# Side chain by side chain: a minibinder for a phosphopantetheinyl transferase domain

The target was a 4'-phosphopantetheinyl transferase domain-containing protein from Fructilactobacillus.

Target sequence: MLKFKSGRLTDLQYQPYYQELGIEDQPKQQQTLVGKILLAKLLELPEKTFLSGNSIAEGEHGKPYFTDRNEHFNISHSDNLVTVAVSDQPIGIDIEKIKPKQLGKLSHAFNVGEIAYLNKLHDPRKSEQILRLWTIKEAVLKELGLGLTSKPKNIEISLPRMDYATRDGEKFKIDFLGIDHEYIGTMATKVK

Starting binder sequence: MSEEKKEVIKELVLKLLDFGPGSSDPDDPEYQKRRYPYVKREGPELPSSLTKEDVEEFLDEVKK

All structures and binding effects described here were computed, and none was measured.

## 1. Y36S and G43K

The loop mutations Y36S and G43K produced a large predicted gain and gave the new parent sequence. The starting binder could not be placed reliably on the target. In the variant, binder K43 lay against target G53 and hydrogen-bonded to the backbones of G53 and I56, while binder S36 only grazed the target. Lysine's reach may have supplied an anchor, but neither mutation was tested alone.

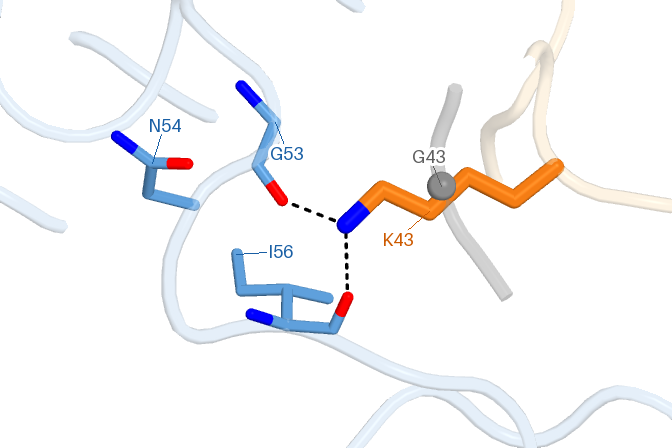
G43K beside target G53, N54 and I56, with the old residue gray, the new one orange and the target's residues blue. Each close-up shows one of several predicted models, with close polar atoms joined by dashes; only those that persist from model to model count as bonds in the text.

## 2. L14R

L14R, in the first helix, made no clear difference to predicted binding and was not kept. Leucine had rested on target L21, whereas arginine hydrogen-bonded to that residue's backbone and leaned on target I23. Binder K10 gained a salt bridge to target E20 but left L21, so the exchanges may have balanced out.

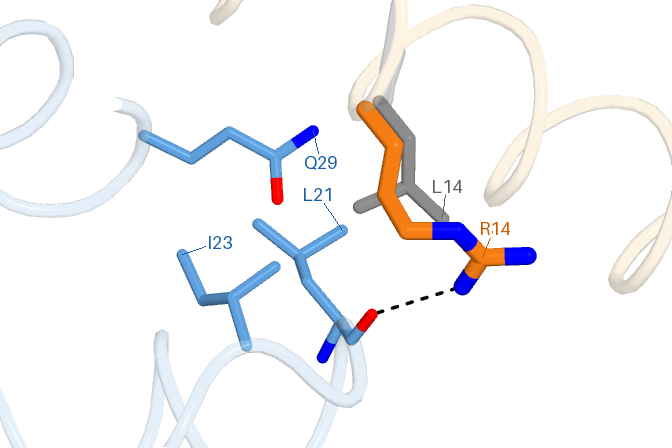
L14R with target L21, I23 and Q29.

## 3. Y38T and V62E

The calculation disfavored Y38T with V62E. Binder Y38 had nestled among target G62, K63, P64, K142 and G145 and hydrogen-bonded to N74; the smaller threonine held no lasting contact. In the third helix, V62E put a negative charge near target E20. Either lost packing or repulsion could explain the result.

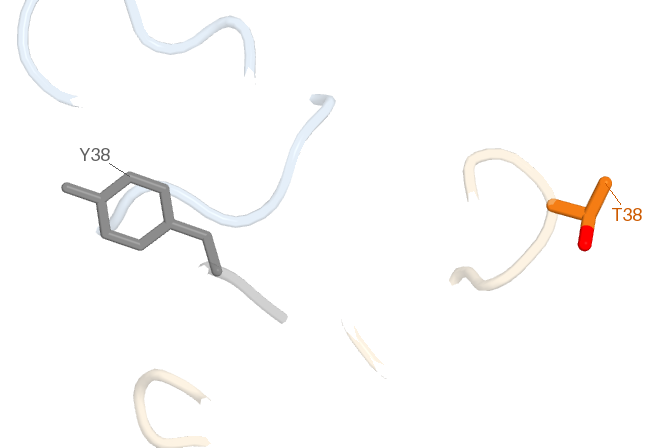
Y38T, with the old binder laid onto the new pose and no target residue near enough to draw.

## 4. R35K

With R35K the variant scored level with the parent sequence, which stayed in place. The binder loop lost a backbone hydrogen bond to target L148, and lysine merely brushed target S150. New packing between binder P37 and target L141 may have compensated.

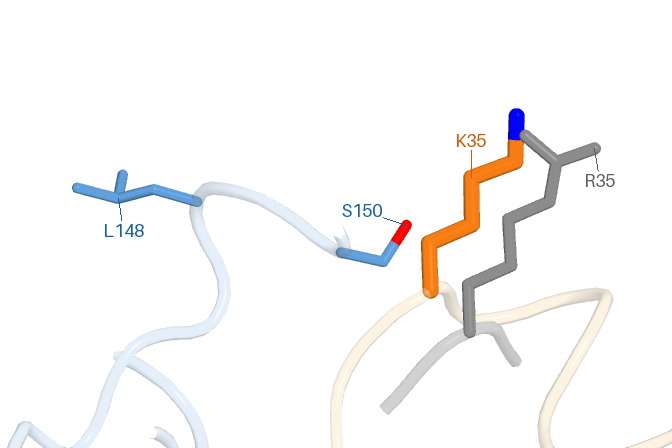
R35K near target L148 and S150.

## 5. R41Q and L59F

Combining R41Q and L59F led to a predicted loss. Binder R41 had only skimmed target E58, and glutamine made no persistent contact. In the third helix, phenylalanine reached target Y17 and L21 but gave up leucine's contact with S52. Backbone hydrogen bonds from that helix to target K48 also vanished, suggesting that the ring displaced it.

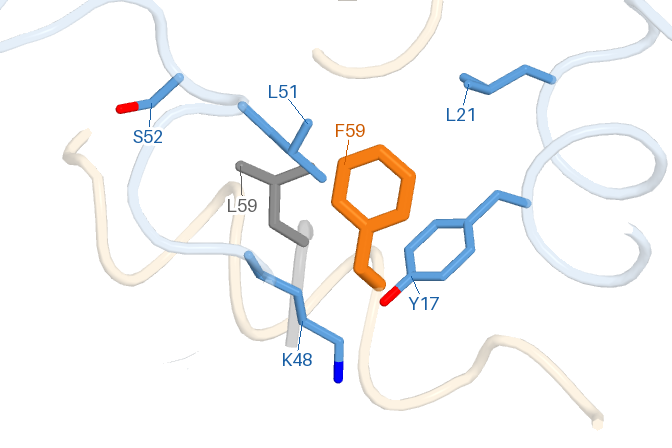
L59F among target Y17, L21, K48, L51 and S52.

## 6. L16V

The L16V variant was predicted to bind worse. Both side chains sat against target S52 and G53, but the binder's third helix lost contacts with target S52 and K48. Valine is shorter and less suited to helices, which may have changed how the binder settled.

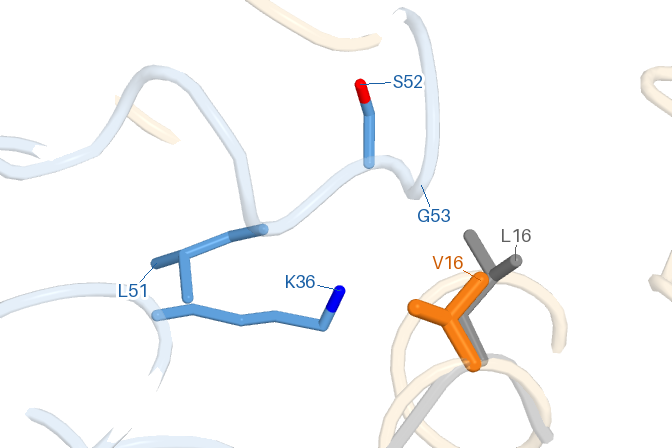
L16V with target K36, L51, S52 and G53.

## 7. G20K and Y38E

G20K with Y38E was strongly disfavored, and no reliable binding arrangement emerged. Binder G20 had lain at the edge of target T32, perhaps with little room for lysine, while Y38E removed a well-embedded aromatic ring. Their shares of the loss could not be separated.

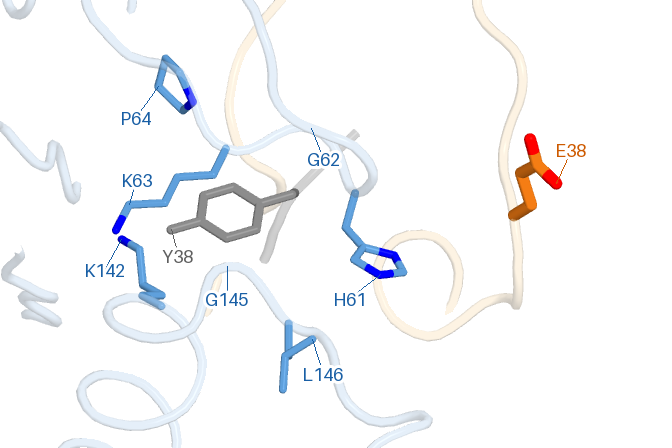
Y38E, with the variant laid onto the earlier design's pose, near target residues including G62, K63, P64 and K142.

## 8. R35G

R35G greatly improved the modelled interface and joined the parent sequence. The backbone hydrogen bond to target L148 disappeared, and glycine hardly met the target. Binder R41 gained a salt bridge to target E58, although it also approached the like-charged K28. Since lysine at position 35 had brought no gain, glycine's backbone freedom plausibly helped the loop settle.

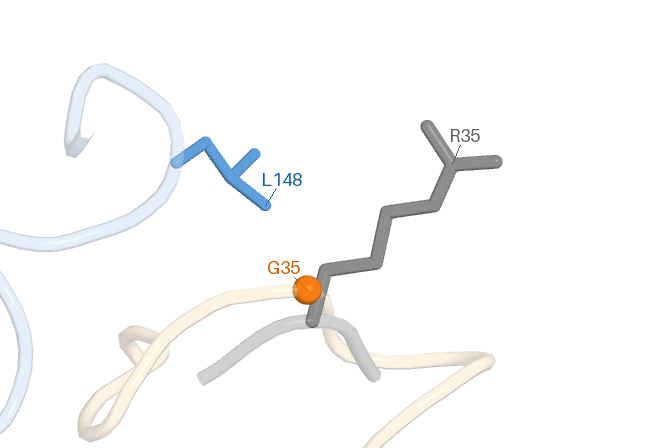
R35G beside target L148.

## 9. P26I

P26I scored below the parent sequence. Isoleucine kept proline's packing on target L106 and W134 and added E96, K101 and L131. However, binder S24 lost its hydrogen bond to target E96, and binder D25 its salt bridge to target K101. Proline's rigidity probably held these polar neighbors in position.

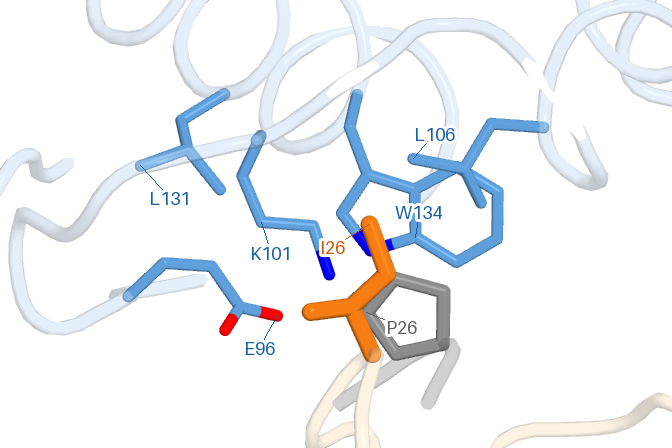
P26I among target E96, K101, L106, L131 and W134.

## 10. L14R and F19W

Together, L14R and F19W gave a predicted gain, and both were carried forward. Binder F19 had touched target E58; the larger tryptophan spread across I56, A57 and E58. Binder R14 again bonded to the backbone of target L21, and binder K10 paired with target E20. L14R alone had been neutral, which points toward tryptophan, though that comparison used an earlier parent sequence.

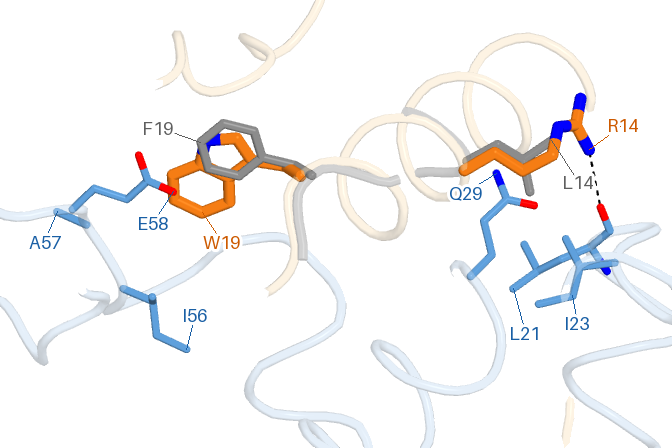
L14R and F19W with target L21, I23, Q29, I56, A57 and E58.

## 11. L16S and G20A

The modelled interface deteriorated sharply with L16S and G20A. Serine gave up leucine's packing on target S52 and G53, while alanine pressed against target T32. Both made backbone hydrogen bonds, but binder V39 lost its own to target H61. Shortening L16 may again have been costly, although alanine could also have strained the loop.

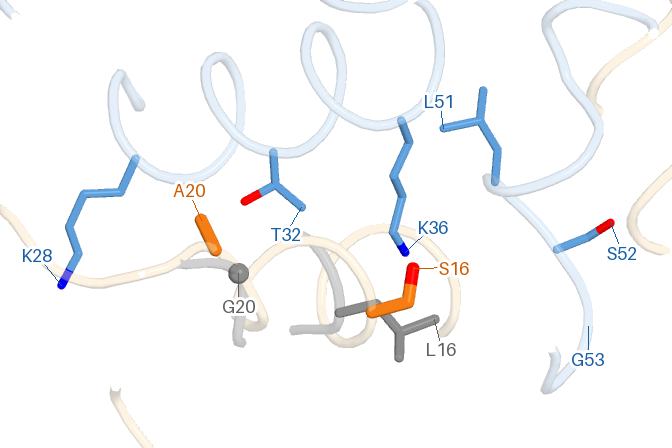
L16S and G20A near target K28, T32, K36, L51, S52 and G53.

## 12. V39S

V39S left predicted binding essentially unchanged and was not adopted. Valine and serine made the same backbone-to-backbone hydrogen bond with target H61, which likely explains why the side chain mattered little.

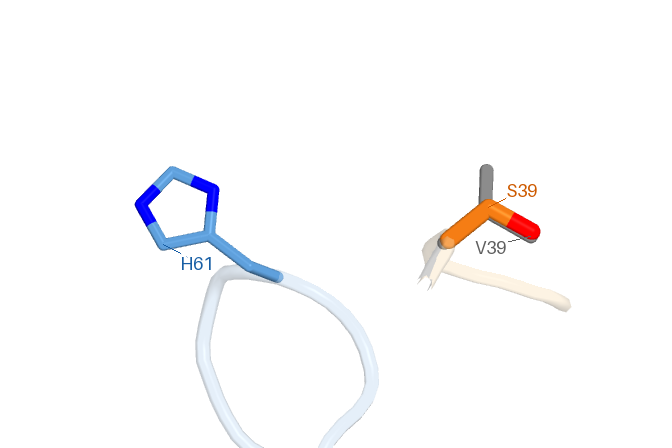
V39S beside target H61.

## 13. S23E

A large predicted loss followed S23E. Serine had barely reached target H77, and glutamate only grazed H77 and K28. Elsewhere, binder S24 lost its hydrogen bond to target E96, and binder V39 and K40 lost theirs to target H61. The longer, charged side chain may have disturbed the loops, though its own contacts did not show how.

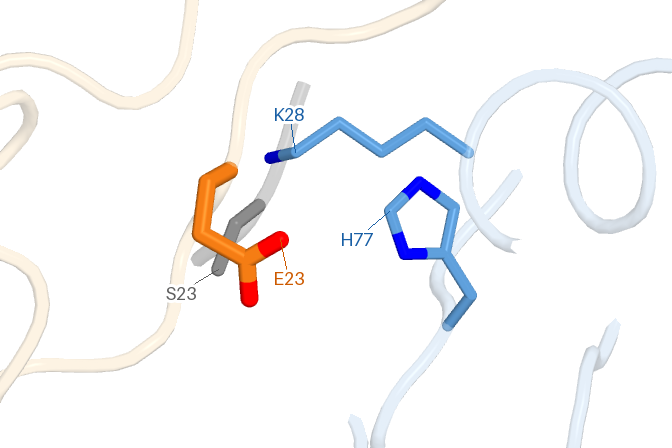
S23E near target K28 and H77.

## 14. G22P

The calculation was indifferent to G22P, so glycine stayed. Both residues lay at the fringe of target K28 and H77, and binder P21 added a backbone hydrogen bond to K28. This loop position apparently tolerated a stiffer backbone.

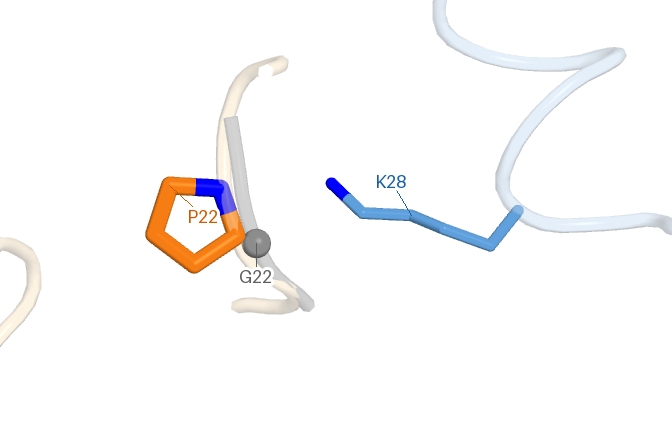
G22P beside target K28.

## 15. Y38E and K40W

Y38E paired with K40W scored about the same as the parent sequence and was set aside. Glutamate lost most of tyrosine's packing, keeping target K142. Tryptophan replaced lysine's hydrogen bonds with broad packing on target K36, I56, P64, F73 and I75. One aromatic ring may thus have made up for the removal of another.

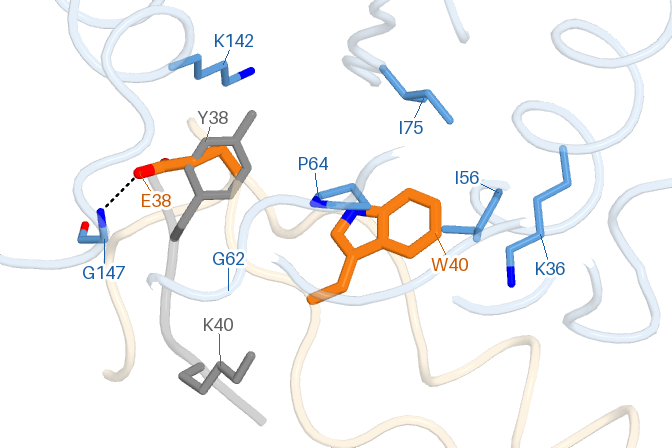
Y38E and K40W among target K36, I56, G62, P64, I75, K142 and G147.

## 16. L16W and L59Q

The variant carrying L16W and L59Q was predicted to bind far worse. Tryptophan retained target S52 but lost G53, as did binder K43. Glutamine kept leucine's contacts and added hydrogen bonds to target K48 and S52. Crowding at binder position 16 or the cost of burying an amide at 59 could have outweighed those bonds.

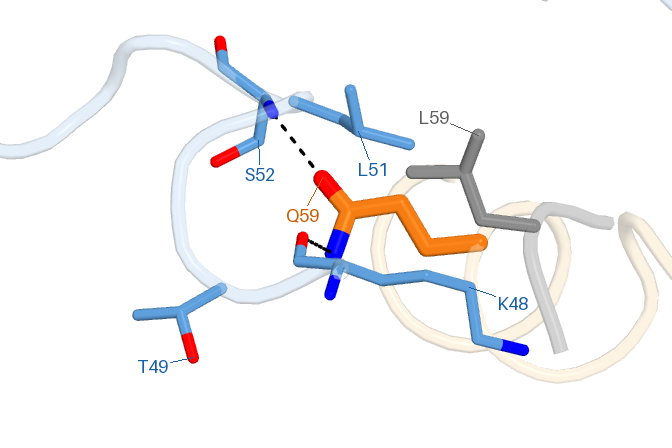
L59Q with target K48, T49, L51 and S52.

## 17. K10T and D18T

K10T and D18T together scored far below the parent sequence. The first removed a salt bridge to target E20, and the second removed hydrogen bonds to target K28 and Q29. Both threonines still touched the target, but they lacked those polar links and may also have weakened the first helix.

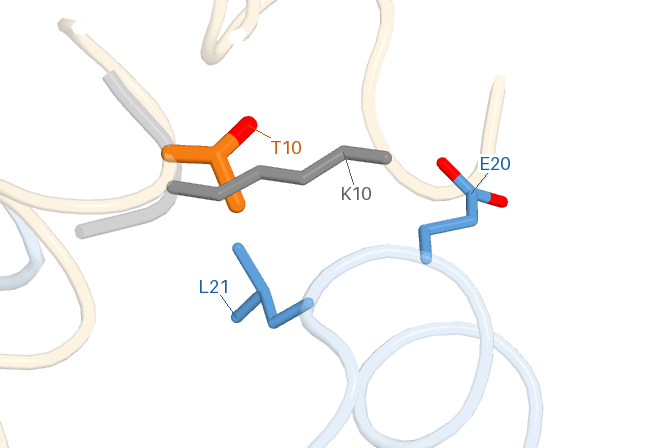
K10T beside target E20 and L21.

## 18. E30I and L59M

E30I with L59M was heavily disfavored. Binder E30, in the second helix, had only brushed target K28, and isoleucine found no stable partner. Methionine lost leucine's packing on target S52, and binder F58 left target E20. These modest changes did not fully explain so large a loss.

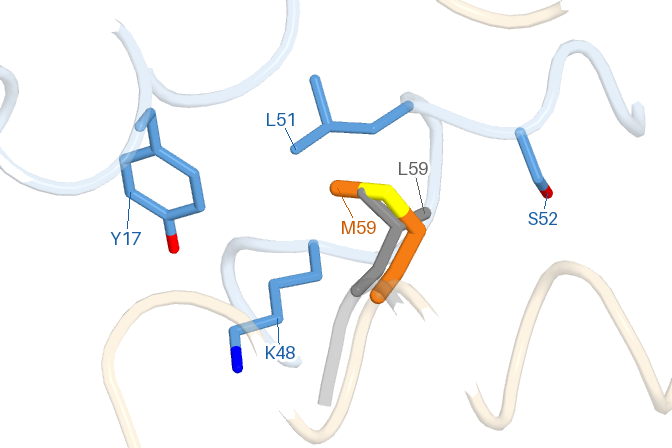
L59M among target Y17, K48, L51 and S52.

## What this target wants from a binder

The best design was variant 10, which carried L14R, F19W, R35G, Y36S and G43K and was predicted to bind far better than the start.

Final binder sequence: MSEEKKEVIKELVRKLLDWGPGSSDPDDPEYQKRGSPYVKREKPELPSSLTKEDVEEFLDEVKK

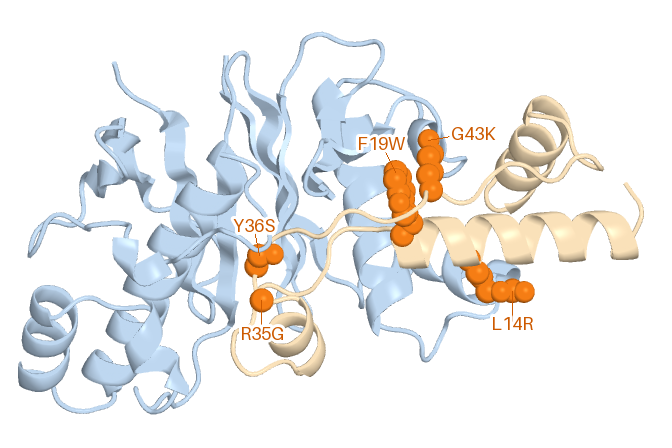
The final complex, with the target pale blue, the binder pale orange and side chains that differ from the start as orange spheres.

In the binder's helices, the predictions favored leucines at 16 and 59 against the target surface around S52, and probably a large aromatic at 19 over target I56 to E58. Binder L17, F58 and V62 supplied further hydrophobic packing, flanked by a positive K10 facing target E20 and a hydrogen-bonding D18 at target Q29.

In the binder's loops, the favored arrangement had a small serine at 23 and proline at 26, with S24, D25 and D27 engaging target D94, E96, K99 and K101. It also had flexible glycine at 35, an aromatic at 38 between target P64 and K142, and serine at 36 together with a lysine at 43 that reached the target backbone. Binder positions 22 and 39 tolerated the substitutions tried.

The predictions argued against shortening binder L16, placing glutamate at 23 or trading P26 for isoleucine. Every replacement of L59 also lost ground, though always alongside a second mutation, and removing Y38 was tolerated only with tryptophan at 40. Extra contacts at one position often failed to improve predicted binding when hydrogen bonds or packing were lost elsewhere.